The target is a DUF4224 domain-containing protein from Pseudomonas.

Target sequence: MDGIQFLSHEDVCTLTGAKTKAGQVMVLKRNGIRHTIKRNGWPCVITSALMSEPVATIEKQVWQPRKAG

Starting nanobody, numbered sequentially like the target: QVKLEESGGGSVQTGGSLRLTCAASGRTSGIVVMGWFRQAPGKEREFVSGIIWSNGITGYADSVKGRFTISRDNAKNTVDLQMNSLKPEDTAIYYCAAIAFDPSMPGGNLYNYWGQGTQVTVSS

Computed backbone of the complex, before any changes:
Amino acid sequence: MDGIQFLSHEDVCTLTGAKTKAGQVMVLKRNGIRHTIKRNGWPCVITSALMSEPVATIEKQVWQPRKAG
Amino acid sequence: QVKLEESGGGSVQTGGSLRLTCAASGRTSGIVVMGWFRQAPGKEREFVSGIIWSNGITGYADSVKGRFTISRDNAKNTVDLQMNSLKPEDTAIYYCAAIAFDPSMPGGNLYNYWGQGTQVTVSS
Repeated sequence: MDGIQFLSHEDVCTLTGAKTKAGQVMVLKRNGIRHTIKRNGWPCVITSALMSEPVATIEKQVWQPRKAG
Repeated sequence: QVKLEESGGGSVQTGGSLRLTCAASGRTSGIVVMGWFRQAPGKEREFVSGIIWSNGITGYADSVKGRFTISRDNAKNTVDLQMNSLKPEDTAIYYCAAIAFDPSMPGGNLYNYWGQGTQVTVSS
């Protein structure tokens, strides 16, 4: 049994169409794709997040609003 | 764009095997994931298996682990699903699907390309 596997940075760029930290996170959240944020601020996408039904499931546990108005 | 064509569906007995093939054509360089979904009559479509195009990491639904094997051939732009130990509950239309970058729809496009589907029927 393999443990957690991650998309490469290049794959995340292709997946989101974005090359900035904020752009990638915004697209991942908007599309309900499960992800975590690395200490350097870049999102990290586990492969299993892409290995599920294409339903509108909201990723809710790691993303929070960082912008105050 | 990316076009996906499935083949290999059919009817088999319980315990039998089938091999599905999905051929990708068009702008295949932007593919991130290729995979398989299935939908039985009256049921919601469900994920079956997928493979990360760049590195070959695979994933499987719990219901098919140990029985189905996904593989890719980057030279042919194909993905195969070897389905062994088939059960009646595996009966469904199987769809090839891909997550691929699409410049006309920038941003996160989950499975945005789909094949026409191929019927798999497993009889008792």

All structures and effects described here are computational predictions, and none has been confirmed by experiment.

Round 1 makes the nanobody replacements V33I, I57V and F101Y, and the predicted effect is neutral. In a shifted pose, Ile33 of CDR1 adds target Met51 to the Leu50 contact that valine made, Val57 of CDR2 still meets target Gln5, and CDR3 position 101 trades target Gly17 for Thr14. Binder Tyr111 stops packing against target Leu50, so gains and losses may cancel. The starting design remains the parent, the design on which further replacements are made.

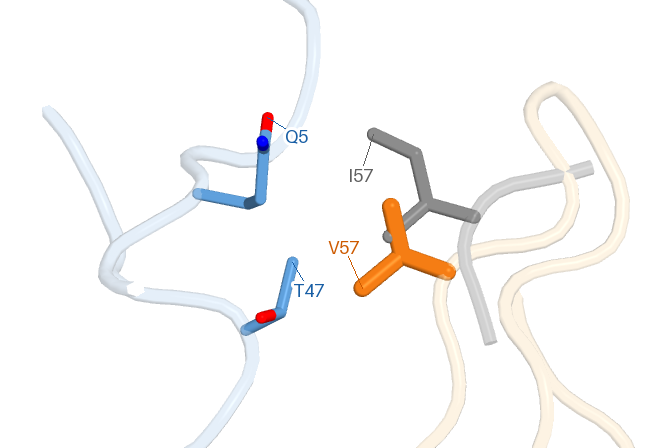
I57V is shown with target Gln5 and Thr47, with the old side chain in gray, the new one in orange and target residues in blue. Each close-up shows one of several predicted models, with close polar atoms joined by dashes; only those that persist from model to model count as bonds in the text.

Round 2 combines G50V, G107D and Y111F, which are predicted to diminish binding sharply. The variant cannot be placed reliably on the target. In the parent, binder Tyr111 rests against target Leu50 and hydrogen-bonds to its backbone. Phenylalanine lacks the hydroxyl for such a bond, although the loss of either glycine could also matter.

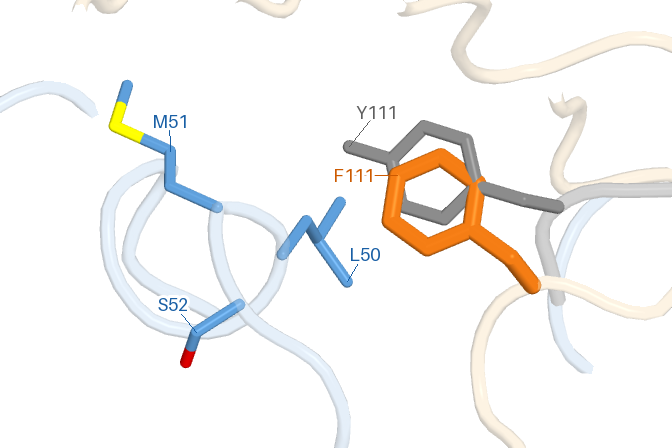
Y111F is shown with target Leu50, Met51 and Ser52.

With S54I, G108L and Y111N, round 3 ranks lower than the parent. Its binding mode is uncertain, but each replacement disturbs a hydrogen-bonding position: binder Ser54 bonds to target Asp11, the Gly108 backbone to target Asn31, and Tyr111 to the backbone of target Leu50. Isoleucine offers an aspartate no side-chain donor.

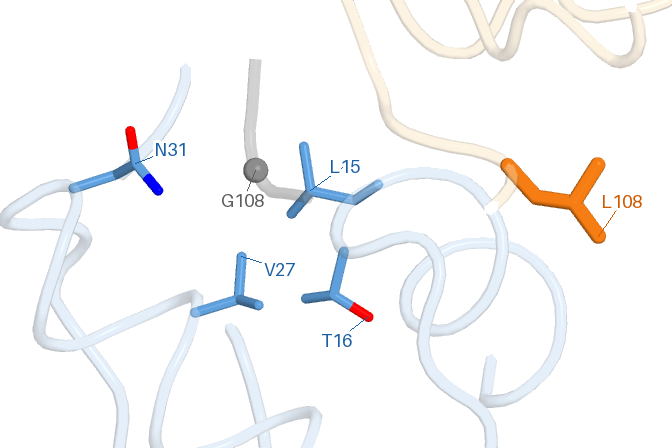
G108L is overlaid on the parent's pose near target Leu15, Thr16, Val27 and Asn31.

Round 4 introduces I52Y, I57W and Y111M, and the predicted effect is strongly negative. No dependable complex emerges. The parent's Ile52, in CDR2, sits among target Leu7, Thr47 and Met51, a largely nonpolar patch that suits a compact aliphatic group. Rings at 52 and 57 may crowd this region, while methionine gives up the polar tip of Tyr111.

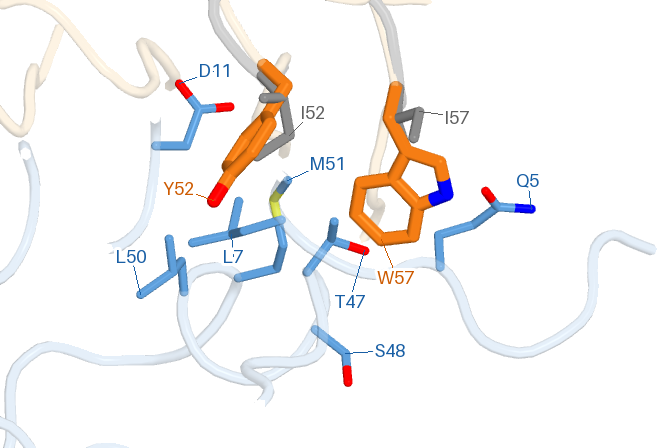
I57W and I52Y are overlaid on the parent's pose near target Gln5, Leu7, Thr47 and Met51.

In round 5, G50V, I52Q and G107N are predicted to diminish binding. The pose is unresolved. Glutamine would bring an amide to the nonpolar patch under binder Ile52, and valine adds bulk where Gly50 only grazes target Met51.

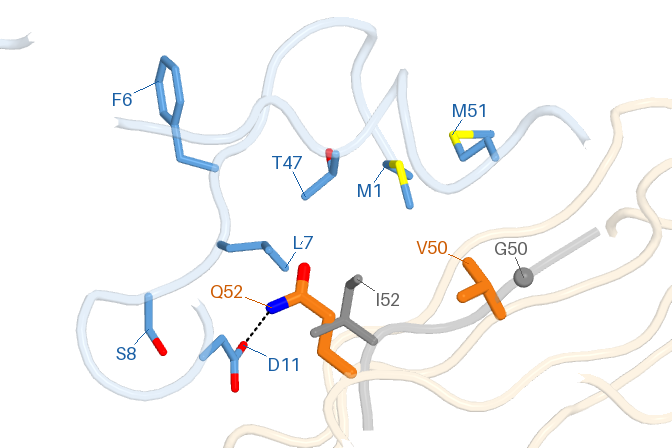
I52Q and G50V are shown with target Leu7, Asp11, Thr47 and Met51.

Round 6 tests G30T, S54Y and G107P and ranks lower, without a trustworthy pose. The parent's Gly30 only brushes target Thr14, and Gly107 has no consistent contact. Tyrosine may be too long to reproduce the bond from Ser54 to target Asp11, and proline would restrict the CDR3 backbone.

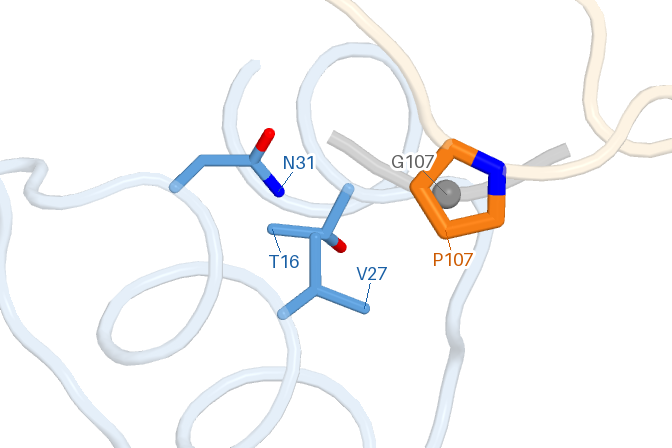
G107P is overlaid on the parent's pose near target Thr16, Val27 and Asn31.

For round 7, with I51N, N109S and Y111S, the predicted effect is strongly negative. The variant finds no settled position. Binder Ile51 and Asn109 contribute little direct contact in the parent, so the most evident cost is at 111, where serine is probably too short to reach target Leu50. Asparagine at 51 might also unsettle the nanobody's own core.

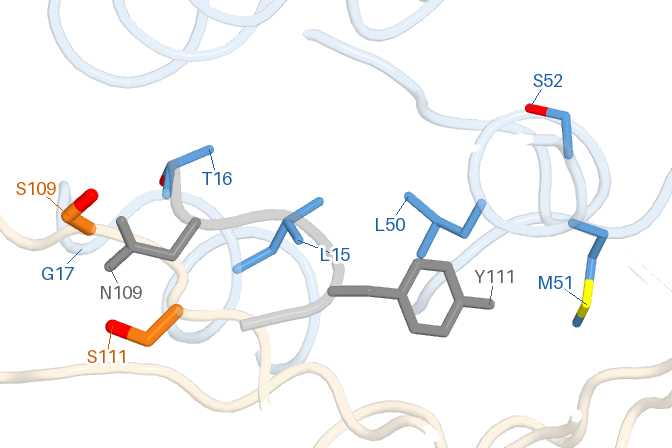
Y111S and N109S are overlaid on the parent's pose near target Leu15, Leu50 and Met51.

Round 8, carrying G50D, G59L and I99V, ranks far lower. Its placement is uncertain. Both binder glycines lie at the edge of target Met51, where a charge or extra bulk may fit poorly, and valine shortens the CDR3 side chain that packs against target Leu50.

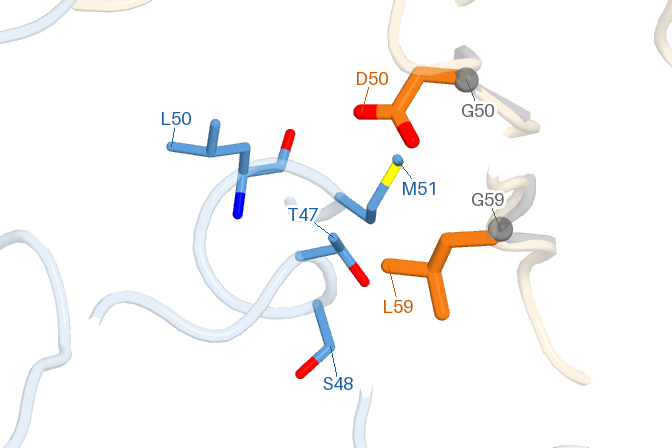
G59L and G50D are overlaid on the parent's pose near target Thr47, Leu50 and Met51.

The round 9 replacements I51F, I52T and Y111L are predicted to diminish binding greatly. No reliable pose is available. Threonine keeps the branching of Ile52 but offers less nonpolar surface to target Leu7 and Met51, and leucine cannot make the side-chain hydrogen bond of Tyr111.

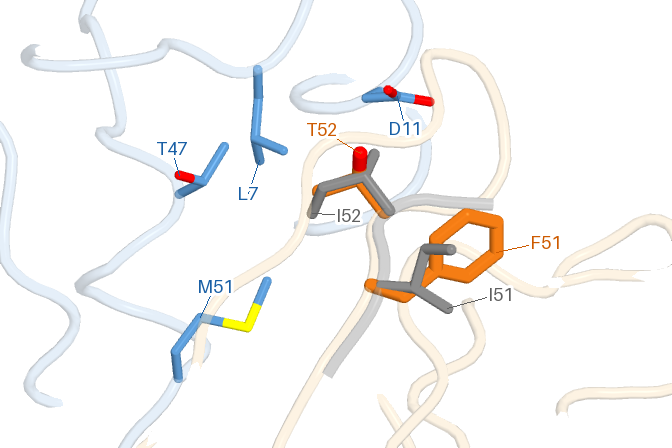
I52T and I51F are overlaid on the parent's pose near target Leu7, Thr47 and Met51.

Round 10 pairs S29R with N109V, and the predicted effect is positive. Position 29 of CDR1 has no lasting target contact before or after, and Val109 comes only lightly against target Asn31. Next to it, however, binder Gly108 gains a backbone-to-backbone hydrogen bond with target Leu15. The benefit may thus come indirectly, from a better-seated CDR3. Both replacements pass into the new parent.

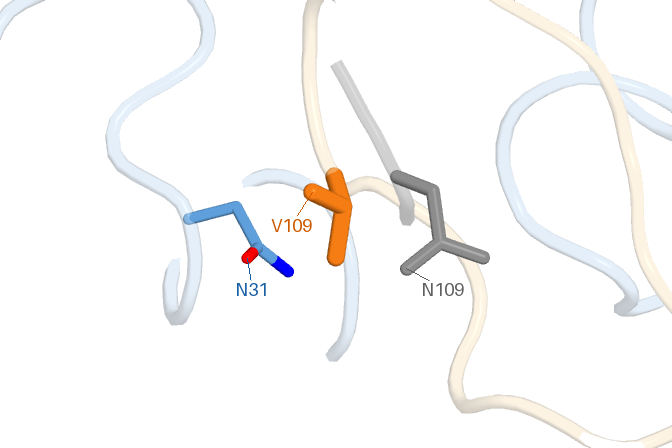
N109V is shown with target Asn31.

Round 11 brings M105Q, P106R and L110R into CDR3 and is predicted to boost binding. Arg110 keeps the leucine's contact with target Ile33, packs against target Leu50 and hydrogen-bonds to its backbone. Arginine plausibly suits this site because its stem can lie on nonpolar residues while its tip reaches a carbonyl. Binder Tyr111 moves its packing and bond from target Leu50 to Met51, and Val32 gains target Leu7. Position 105 stays clear of the target, and Arg106 approaches the like charge of target Arg30, a possible cost. This variant becomes the parent.

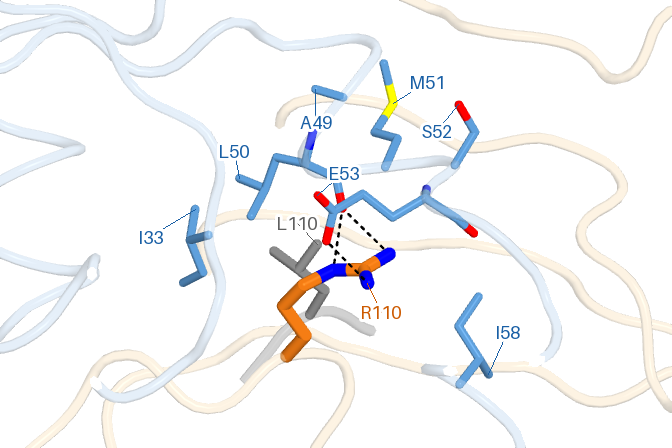
L110R is shown with target Ile33, Leu50, Met51 and Glu53.

With G50N, F101Y and R106Y, round 12 ranks far lower. Asn50 bonds to the backbone of target Leu50, Tyr101 adds target Thr16, Tyr106 removes the charge pairing with target Arg30, and Val109 packs more widely. Yet the pose moves, and binder Val32 loses target Leu7, Ile52 loses target Met51, and Gly108 loses its bond to target Leu15. These established contacts appear to be worth more than the new ones.

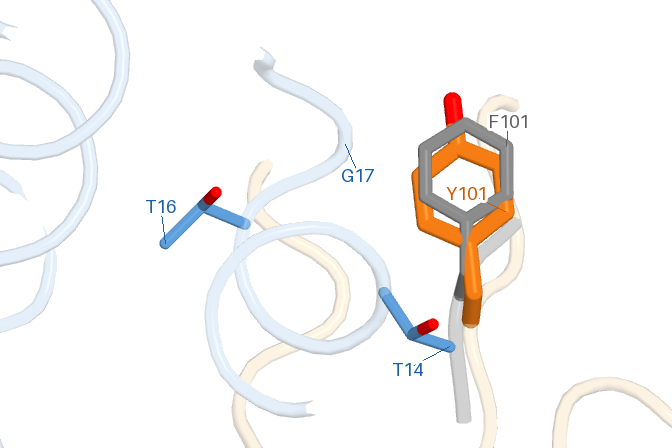
F101Y is shown with target Thr14, Thr16 and Gly17.

Round 13 applies G108Y and R110L, with a negative predicted effect. Tyr108 packs against target Leu15 and Asn31, but its backbone bonds to Asn31 in place of Leu15. Leu110 retains the arginine's packing without its hydrogen bond. As the nanobody shifts, Tyr111 returns from target Met51 to Leu50 and Val32 leaves target Leu7, undoing much of the round 11 arrangement.

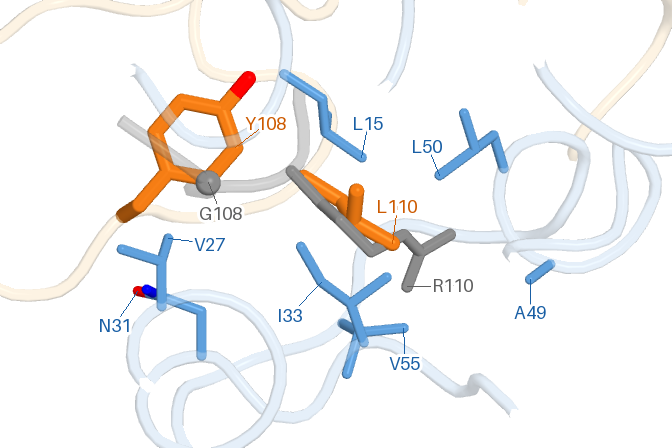
R110L and G108Y are shown with target Leu15, Asn31, Ile33 and Leu50.

In round 14, V32S, D102G and R106F are predicted to diminish binding markedly. The complex is poorly defined. The parent's Val32 nestles against target Leu7, Thr14 and Leu15, and a small polar serine would probably cover them poorly. Asp102 has no regular target contact, though glycine there could loosen CDR3.

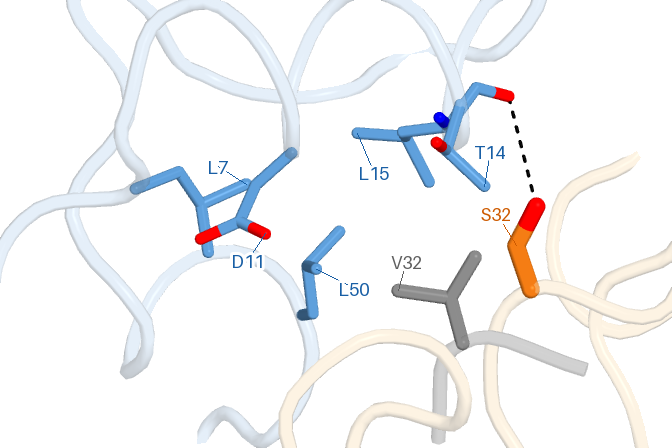
V32S is shown with target Leu7, Thr14 and Leu15.

Round 15 makes I52P, F101G and G107T, and the variant ranks far lower. Pro52 keeps target Thr47 but loses Leu7 and Met51. Without the ring, position 101 only skims the target near Thr14, and Thr107 grazes target Asn31 alone, where glycine also lay near Leu15, Thr16 and Val27. The pose changes, separating binder Val33 from target Leu50 and breaking the Gly108 bond to target Leu15. Lost nonpolar packing is a likely contributor.

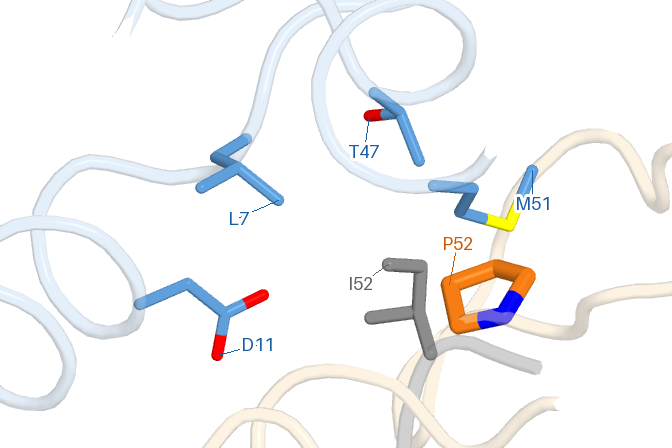
I52P is shown with target Leu7, Thr47 and Met51.

The predicted effect of V32S, G108W and Y111F in round 16 is negative. Ser32 retains only target Leu15, Trp108 lies against target Arg30 without the glycine's bond to Leu15, and Phe111 loses both packing and bonding at target Met51. In the altered pose, binder Arg110 also loses its hydrogen bond. New contacts from Val109 to target Leu15 and Asn31 apparently do not compensate.

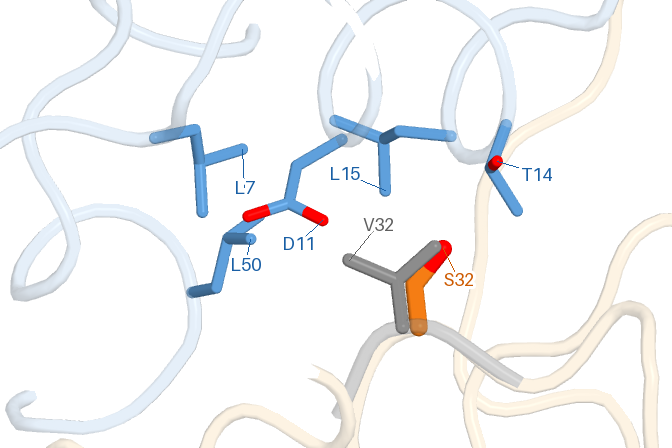
V32S is shown with target Leu7, Asp11, Thr14 and Leu15.

Round 17 combines G50T, R110S and Y111I, which are predicted to diminish binding severely. No pose can be assigned with confidence. Serine lacks the reach of Arg110 and isoleucine the donor of Tyr111, so the bonds to the backbone of target Leu50 and Met51 are probably forfeited. Threonine also adds bulk at binder position 50.

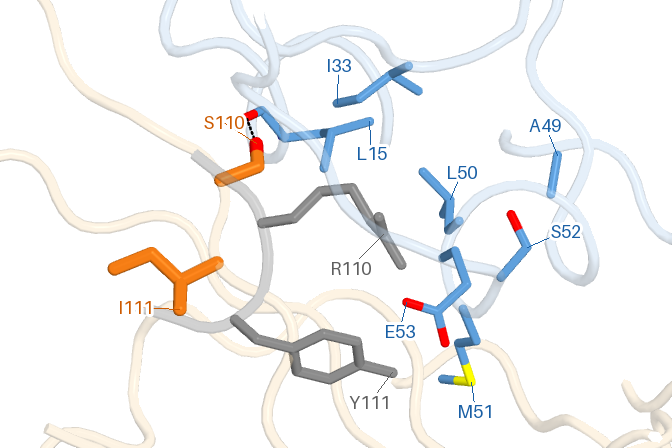
R110S and Y111I are shown with target Ile33, Leu50 and Met51.

Round 18, with G108L and N112W, ranks lower. Leu108 gives up the bond to target Leu15 for a marginal contact with Asn31, while Trp112 gains only a faint contact with target Val62. Binder Arg110 loses both its packing and its hydrogen bond. A side chain at 108 may keep the loop from lying close to the target.

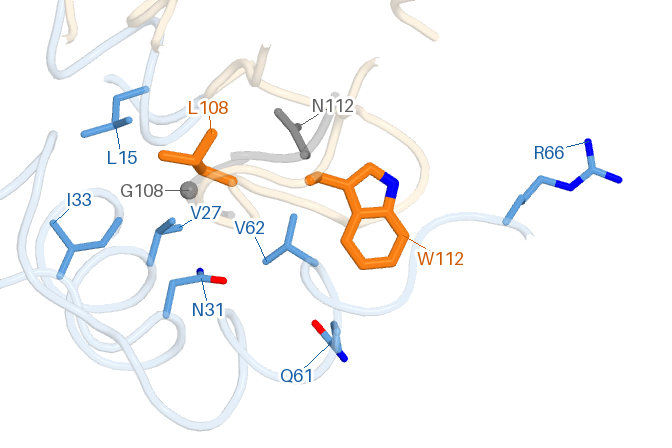
G108L and N112W are shown with target Leu15, Asn31 and Val62.

Round 19 introduces F101Y, D102S and Y111W, and the set is predicted to boost binding. Trp111 preserves the packing and backbone hydrogen bond at target Met51, presumably through its ring and indole NH. Tyr101 keeps target Gly17 and exchanges Thr14 for Thr16, while position 102 remains out of steady contact. Binder Arg110 leaves target Ile33 but gains a bond to the Met51 backbone, and Val109 packs against target Asn31. F101Y also appeared in neutral and unfavorable sets, so it cannot be credited alone. All three replacements are kept.

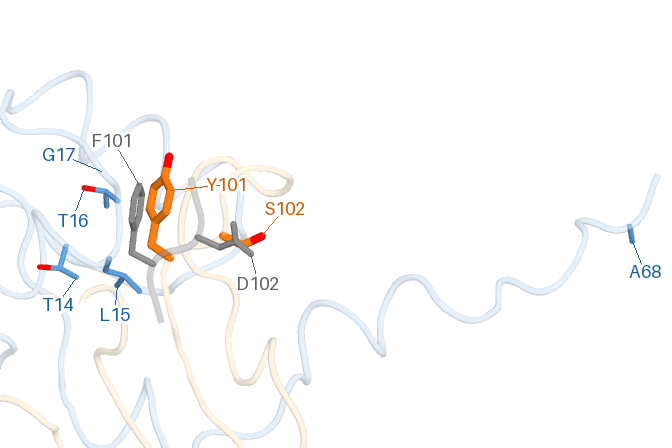
F101Y and D102S are shown with target Thr14, Thr16 and Gly17.

The round 19 variant is the best design overall, ranking far higher than the start with a confidently predicted interface. It carries S29R, F101Y, D102S, M105Q, P106R, N109V, L110R and Y111W.

Final sequence: QVKLEESGGGSVQTGGSLRLTCAASGRTRGIVVMGWFRQAPGKEREFVSGIIWSNGITGYADSVKGRFTISRDNAKNTVDLQMNSLKPEDTAIYYCAAIAYSPSQRGGVRWNYWGQGTQVTVSS

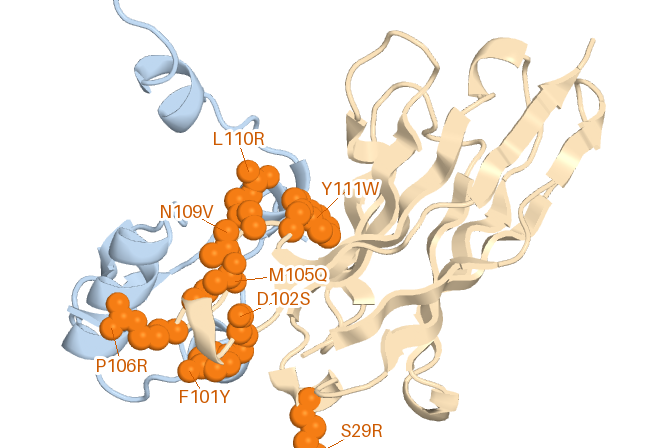
The final complex is shown with the target in pale blue, the nanobody in pale orange and side chains that differ from the start as orange spheres.

The predictions favor a binder that covers the target's nonpolar Leu7, Leu15, Leu50 and Met51 while hydrogen-bonding to nearby backbone. Compact aliphatic side chains supply much of the cover: binder Val32 on target Leu7, Thr14 and Leu15, Ile52 on target Leu7, Thr47 and Met51, and Val33 and Ile99 on target Leu50. Framework Phe47 also meets target Met51. At the margins, the small hydroxyl-bearing Ser54 bonds to target Asp11, and an aromatic ring at 101 lies over target Gly17.

In CDR3, the preference is for arginine at 110, whose long side chain ultimately bonds to the backbone of target Leu50, Met51 and Glu53, and for an aromatic donor at 111, tryptophan or tyrosine, against target Met51. Glycine at 108 appears to let the loop backbone reach target Leu15 and Asn31, supported by backbone bonds from binder Gln105 to target Asn31 and from Arg106 to target Arg30. The like charge at 106 seems tolerated.

The predictions disfavor replacing binder Gly50, Gly107 or Gly108, putting serine at 32, exchanging Ile52 for a polar residue, proline or tyrosine, placing bulky groups at 54, and dropping either the ring or the donor at 111. Because every replacement was tested alongside others, these preferences are inferences from recurring patterns.